# Designing a nanobody against a ribonuclease P protein

The target was the ribonuclease P protein component from Hoyosella.

Target sequence: MLPPANRIRSHREFTKTVRGGVKVGQRDIVLYILRSDETELARTGGPRFGLIVSKAVGNAVERHRVSRVLRHAISRVCANVDWRADVVVRALPRSRDSSYFEMIHQLERGLSRADVLAGAR

Starting nanobody, numbered sequentially like the target: QVQLVESGGGSVQAGGSLRLSCAASGYTISDLTIAWFRQAPGKGDERVAVITARLSITNYADSVKGRFTISQDNAKNTVYLQMNSLKPEDTALYYCASRVPGGRGGKYPNWGQGTQVTVSS

Predicted complex (target, then binder):
């Protein structure tokens, strides 16, 4: 499970990430990645994550499973994410059938796509 | 601390090919994002190619797309830039640079010394 410092804390921050972040799609999830300006030095504790698992994914049992699988997969990849990034992960309906390892792969691929698009010198 | 050593530069006629090498030590390249930059006289740096080696996810500048290919050899801990159909405007000092994926806001803290590529008409 992610420690509190690695969770998006407020609805405002969550909305800011979805509306202003870079959108990167995968088979079963969509990522929204928003990097803080380097001048935001008060921020500590590493990257922050939020989840969107809507009723489109399935019933309450299915959504709980998808949320749990995603949280575990996110904790696995957390160290490879920019410490200033906020990442919202939206589960698509197909995520109902995704394995833990498929989620790790898609998170890594999506984060890597965002990473190679970022940065100049 | 990552150390990067470029090689493979030289002089070639327009239409020719060269392969640049970036040998890394201090880290396994599968843990890095590695990019090739070039600096032509009187111009700023241009990132021409980048690879996140773990998943072989790449990106290219429009100016080299279709002509240059970035690749890796994990056994040799080396990243390559294959440069085909070279043009005089490709003349530049070529540098490889590395960063940890997602780190430092997309900036590259580690740079090689560079290798000169000269393309004559």
């Amino acid at each position: 499970m992610l420690p509190p410092a690695n969770r998006i804390r407020s609805h405002r921050e969550f909305t800011k990430t979805v509306r202003g972040g870079v959108k990167v799609g995968q088979r079963d999830i969509v990522l929204y990645i928003l990097r803080s300006d380097e001048t935001e030095l008060a921020r500590t504790g590493g990257p922050r994550f939020g989840l969107i698992v809507s009723k489109a994914v399935g019933n309450a049992v299915e959504r709980h499973r998808v949320s749990r699988v995603l949280r575990h997969a996110i904790s696995r990849v957390c160290a490879n994410v920019d410490w200033r990034a906020d990442v919202v992960v939206r589960a698509l309906p197909r995520s109902r059938d995704s394995s833990y390892f498929e989620m790790i792969h898609q998170l890594e691929r999506g984060l890597s796509r965002a990473d190679v698009l970022a940065g100049a010198r | 601390q990552v150390q990067l050593v470029e090689s493979g530069g030289g002089s070639v006629q327009a239409g020719g090919s060269l392969r640049l090498s970036c040998a890394a030590s201090g880290y396994t390249i599968s843990d890095l994002t590695i990019a090739w930059f070039r600096q032509a006289p009187g111009k700023g740096d241009e990132r021409v190619a980048v690879i996140t080696a773990r998943l072989s996810i790449t990106n290219y500048a429009d100016s080299v797309k279709g002509r240059f290919t970035i690749s890796q050899d994990n056994a040799k801990n080396t990243v390559y830039l294959q440069m085909n159909s070279l043009k005089p405007e490709d003349t530049a000092l070529y540098y490889c640079a590395s960063r940890v994926p997602g780190g430092r806001g997309g900036k590259y803290p580690n740079w090689g010394q560079g290798t000169q590529v000269t393309v004559s008409s």

All structures and binding outcomes described here came from computation, and none was measured.

Step 1. The edit G102H gave a side chain to a glycine in the nanobody's CDR3, whose backbone was hydrogen-bonded to target D115. It was predicted to be helpful and became the running best. H102 kept the backbone bond and laid its ring against target V81, W83, L111 and D115, although nanobody T52 lost touch with target S112. The ring probably filled a largely nonpolar space that glycine had left empty.

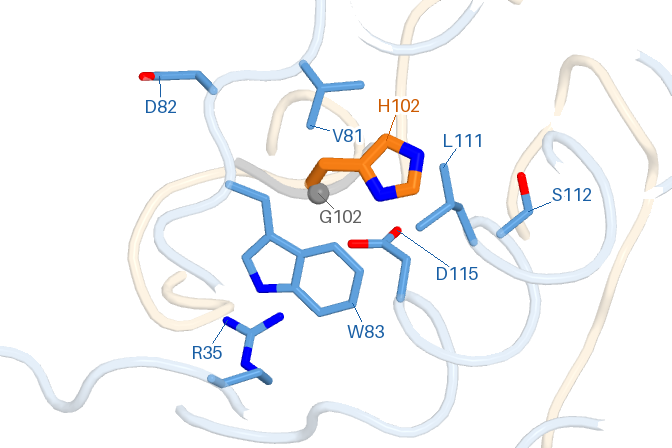
G102H is shown among target V81, W83, L111 and D115, with the old side chain in gray, the new one in orange and target residues in blue. Each close-up shows one of several predicted models, with close polar atoms joined by dashes; the text follows the consensus of the predictions, so the two can differ.

Step 2. N59D in CDR2 was combined with K107G and Y108E in CDR3. N59 had rested against target V116, while K107 and Y108 only brushed the target's tail at A120 and R121, with K107 also near target E38. The combination was predicted to be very harmful and was dropped. The model could not place the variant reliably. Losing two large CDR3 side chains may have loosened the loop, but no single edit could be blamed.

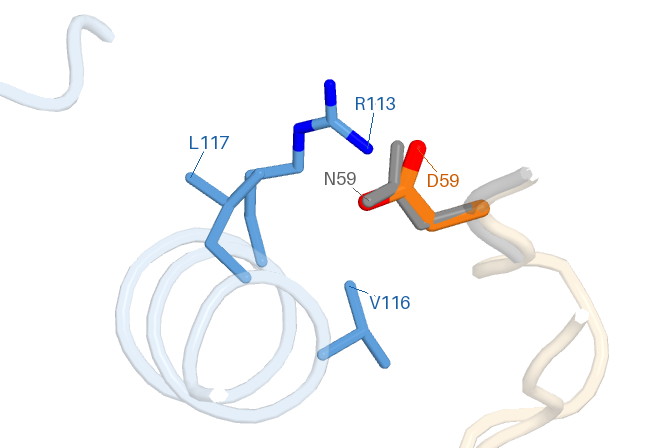
N59D is shown near target R113, V116 and L117, with the variant laid onto the earlier design's pose.

Step 3. G106F placed a large aromatic side chain on a CDR3 glycine that had grazed target R35 and A120. This edit was predicted to be harmful, so G106 stayed. No dependable binding geometry emerged. A phenyl ring may have been too bulky for this part of the loop.

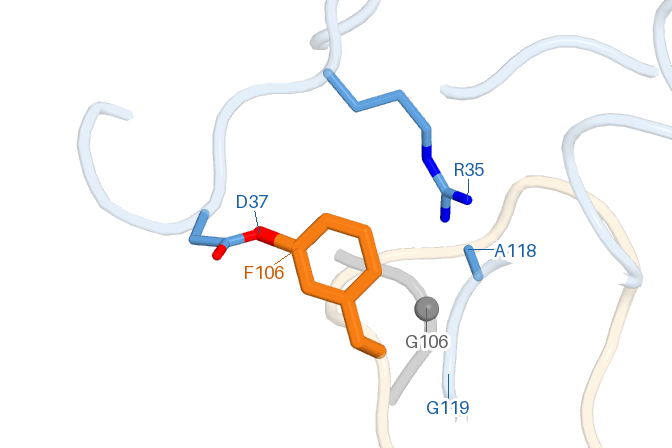
G106F is shown with target R35, D37, A118 and G119.

Step 4. In CDR2, R54F replaced an arginine that formed a salt bridge with target E108. The change was predicted to be very harmful, and the arginine was kept. The variant's position on the target was uncertain. Phenylalanine cannot pair with a carboxylate, so the likely cost was a charged anchor on the target helix that runs through E108 to L117.

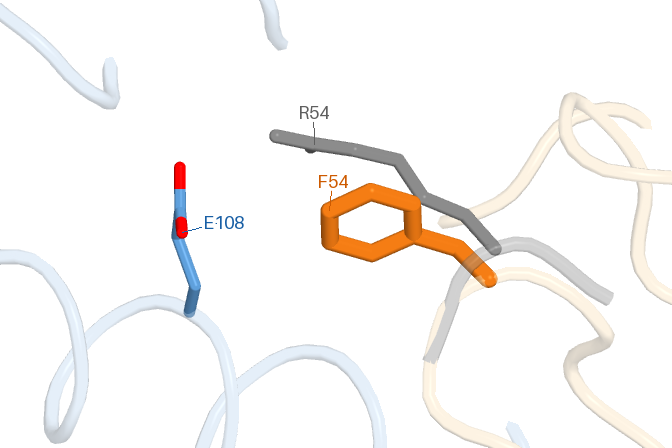
R54F is shown beside target E108.

Step 5. T58S in CDR2 came with R99K and P101A in CDR3. The backbone of T58 had bonded to target R113. R99 had held target D115 through both a salt bridge and a hydrogen bond to its backbone, and P101 had lightly touched the same aspartate. Together the edits were predicted to be harmful and were set aside. The modelled complex was too uncertain to read. Lysine keeps the charge of arginine but lacks its broad hydrogen-bonding group, and alanine is less rigid than proline. Either could have mattered, as could the serine.

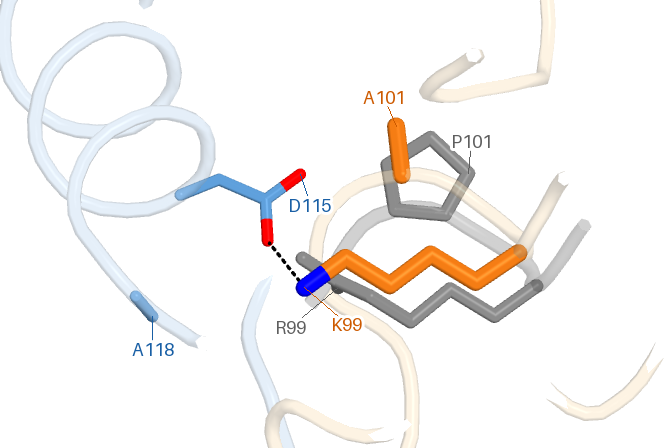
R99K and P101A are shown with target D115 and A118.

Step 6. N59D was paired with G103S in CDR3. N59 had lain against target V116, and G103 had only skimmed target R35, D82, W83 and D115. The pair was predicted to be helpful, and both edits entered the running best. D59 now leaned on target L117, while S103 remained as lightly engaged as the glycine. Its neighbour H102, however, gained hydrogen bonds to target D82 and W83 and contact with S112. Nanobody T33 lost its bond to target D115, and I57 left target V116. Serine may have steadied the loop around H102.

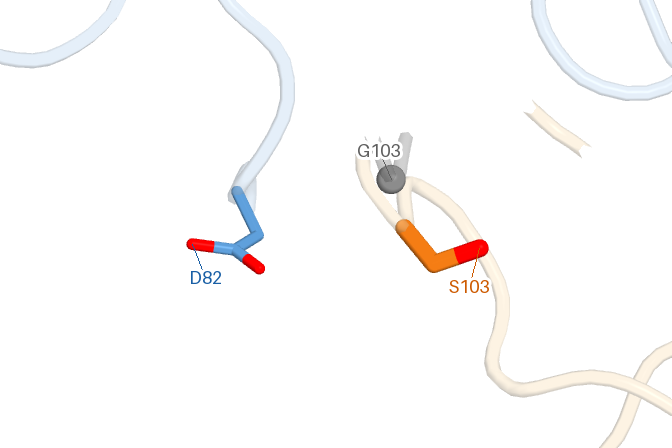
G103S is shown near target D82.

Step 7. D59N restored the original asparagine in place of the aspartate that touched target L117. The reversal was predicted to be harmless, with no real gain either, so the running best kept D59. N59 only brushed target V116 and L117. Nanobody I57 regained target V116, while G106 and Y108 lost their contacts with target A120. Since the charge at position 59 made little difference, the gain in step 6 probably came from G103S.

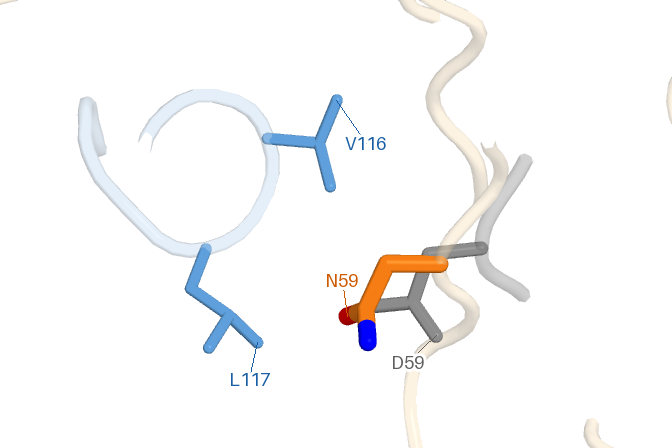
D59N is shown with target V116 and L117.

Step 8. I57V in CDR2 was joined by G105Y and Y108Q in CDR3. I57 had sat against R109, S112 and R113 on the target helix, G105 had just reached target R35, and Y108 had rested on target A120. The set was predicted to be very harmful, and none of it was carried forward. The model found no trustworthy placement. A bulky ring at 105 or the loss of one at 108 could have disturbed CDR3, but the edits were not separated.

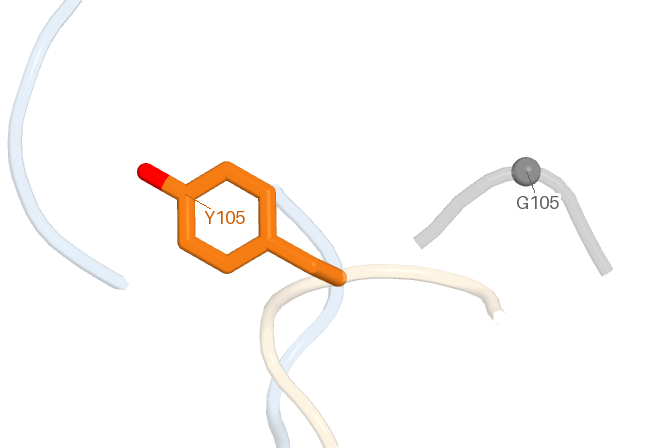
G105Y is shown with the variant laid onto the earlier design's pose, with no target residue close enough to be drawn.

Step 9. T52V and T58S in CDR2, with Y108F in CDR3, each made a small chemical change. T52 had touched target V116, the T58 backbone had bonded to target R113, and Y108 had lain on target A120. Their joint effect was predicted to be very harmful, leaving the running best as it was. V52 spread over target S112, D115 and V116, and S58 kept the backbone bond, but F108 had no stable contact. H102 also lost its backbone bonds to target D82 and W83 and its contact with S112. Gains along the helix apparently did not make up for a looser CDR3.

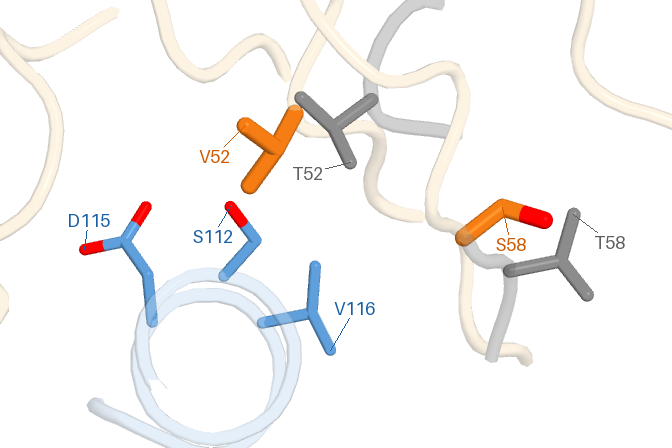
T52V and T58S are shown with target S112, D115 and V116.

Step 10. D59P put a proline into CDR2 where the aspartate met target L117. On its own, this edit was predicted to be very harmful and was discarded. The nanobody could no longer be positioned with confidence. Aspartate and asparagine had been interchangeable here, so lost charge was an unlikely cause. Proline lacks a backbone NH and restricts backbone angles, which may have distorted this stretch of the nanobody.

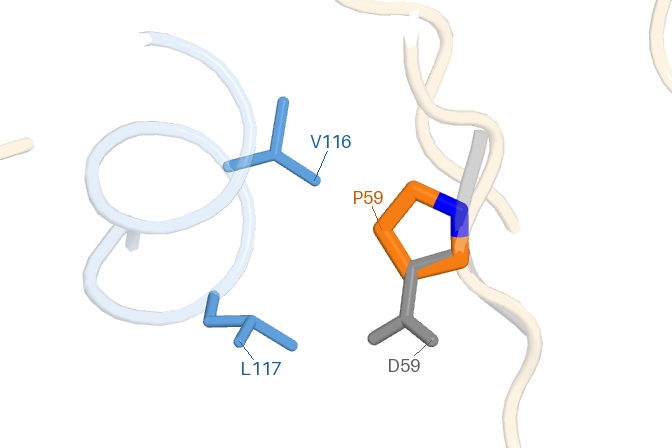
D59P is shown near target V116 and L117, with the variant laid onto the earlier design's pose.

Step 11. V50H, T58H and D59E enlarged three CDR2 side chains. V50 had touched target V116, T58 had its backbone bond to target R113, and D59 had touched target L117. The trio was predicted to be very harmful and went no further. No reliable complex was obtained. Larger polar groups may have crowded the nonpolar patch at target V116 and L117, though their separate effects were unknown.

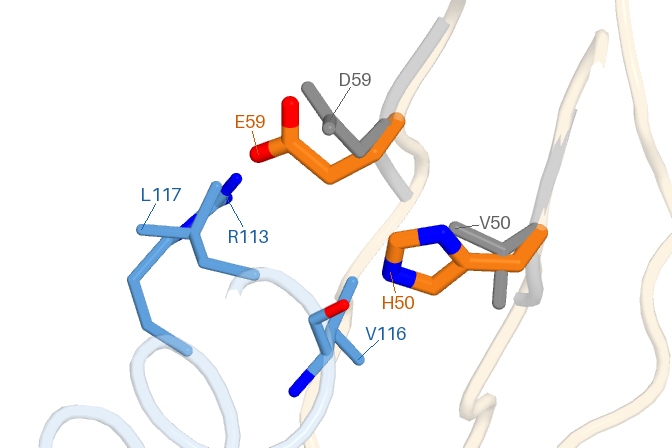
D59E and V50H are shown near target R113, V116 and L117, with the variant laid onto the earlier design's pose.

Step 12. R54N and T58S in CDR2 were tried with R104K in CDR3. In the running best, R54 only grazed target E108, T58 bonded through its backbone to target R113, and R104 sat close to the like charge of target R84. These edits were predicted to be very harmful, so all three original residues stayed. N54 made no lasting contact, S58 hardly reached target R113, and K104 still faced target R84. Nanobody K107 also came away from target R121. CDR2 seemed to have lost some of its hold on the helix, with no relief from the repulsion at 104.

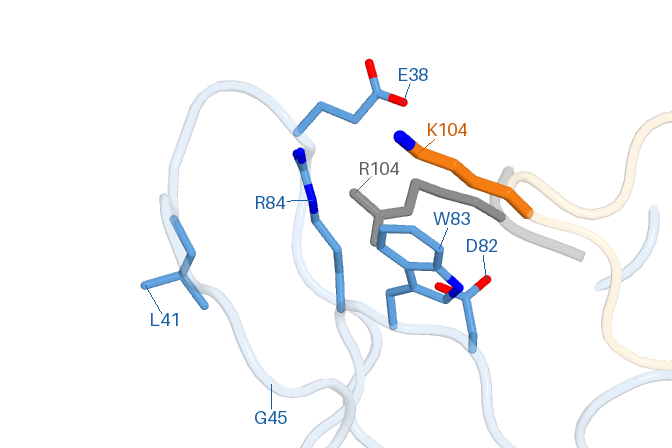
R104K is shown with target residues including D82, W83 and R84.

Step 13. I57V in CDR2 was combined with H102F and G106T in CDR3. I57 had touched target R109, S112 and R113. H102 had nestled against target V81, W83, L111, S112 and D115, with hydrogen bonds to D82, W83 and D115, and G106 had a backbone bond to target A120. The combination was predicted to be helpful and became the running best. F102 occupied the same site, losing the bonds to W83 but keeping the others. T106 kept its backbone bond and added contact with target A118, while V57 touched only S112 and R113. Nanobody R54 also regained its salt bridge with target E108. Phenylalanine plausibly suited the nonpolar site, and threonine may have fitted at 106 where the ring of step 3 had not, but the credit could not be divided.

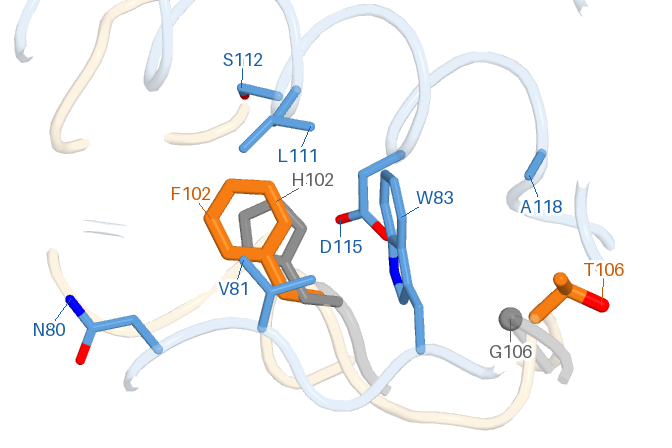
H102F and G106T are shown with target V81, W83, L111, S112, D115 and A118.

Step 14. T33I in CDR1, T52N in CDR2 and G105T in CDR3 changed residues with little direct involvement. T33 had skimmed target D115, T52 had skimmed target S112 and V116, and G105 had no consistent partner. All three were carried forward, because the set was predicted to be helpful. I33 pressed against target D115, N52 hydrogen-bonded to target S112, and T105 bonded to target E38. Framework residue R47 gained bonds to the target backbone at L117 and A118, while T106 and Y108 lost hold of target A120. Turning marginal positions into real contacts probably outweighed that loss.

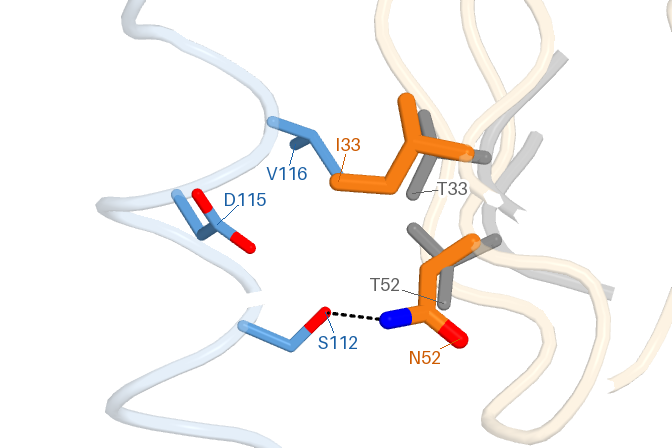
T52N and T33I are shown with target S112, D115 and V116.

Step 15. A53V and D59N in CDR2 came with R104N in CDR3. A53 had no regular target contact, D59 had by now formed a salt bridge with target R113 while touching L117, and R104 lay against target D82. This group was predicted to be helpful and became the running best. V53 still made no steady contact, and N59 kept L117 but gave up the salt bridge. N104 hydrogen-bonded to the target backbone at D82 and R84, used its own backbone to bond to target R35, and settled against W83 and R84. Meanwhile, F102 lost its contacts with target V81 and D82, and T58 lost its bond to target R113. A short, neutral amide probably suited the area between target R35 and R84 better than a positive charge, although R104N was not tested alone.

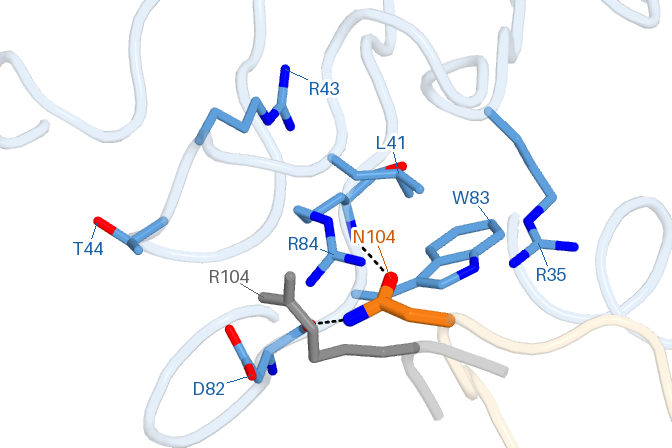
R104N is shown with target residues including R35, D82, W83 and R84.

The design from step 15 was the best overall. It was predicted to bind far better than the starting nanobody, and its interface was modelled with confidence. It differed from the start by T33I, T52N, A53V, I57V, G102F, G103S, R104N, G105T and G106T.

Final nanobody: QVQLVESGGGSVQAGGSLRLSCAASGYTISDLIIAWFRQAPGKGDERVAVINVRLSVTNYADSVKGRFTISQDNAKNTVYLQMNSLKPEDTALYYCASRVPFSNTTKYPNWGQGTQVTVSS

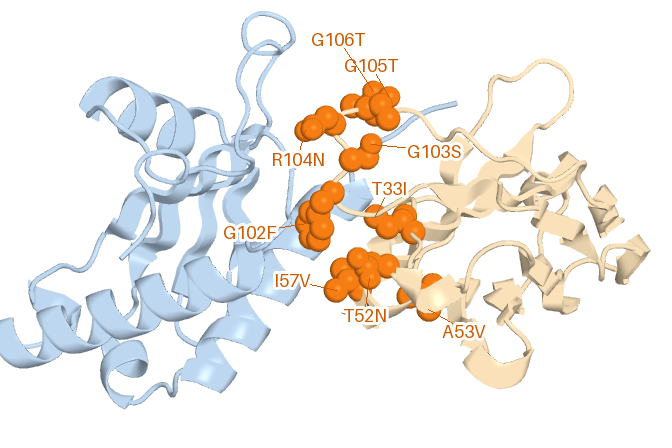
The whole final complex is shown with the target in pale blue, the nanobody in pale orange and the side chains that differ from the start as orange spheres.

Against this target, the predictions favored a nanobody that held the helix from E108 to L117, the adjacent D82 to R84 loop and the C-terminal tail. Along the helix, they favored arginines at nanobody positions 54 and 99 to pair with target E108 and D115. Nonpolar side chains at 50, 55 and 57 covered the helix surface, and N52 bonded to target S112. Position 59 accepted either asparagine or aspartate.

In CDR3, the predictions favored an aromatic ring at 102 against target W83 and L111, followed by small, neutral, polar residues from 103 to 106 that could bond to target R35, the loop and the tail. The tail was also held by nanobody Y108 and the unedited framework, with R47 bonding to its backbone and D45, Y95 and W111 surrounding target R121.

The clearest things to avoid, by these predictions, were phenylalanine at 54 or 106 and proline at 59. Every variant that altered T58 or Y108 also fared worse, as did the one that enlarged positions 50, 58 and 59 together. Those warnings were less certain, because each of these variants carried several edits.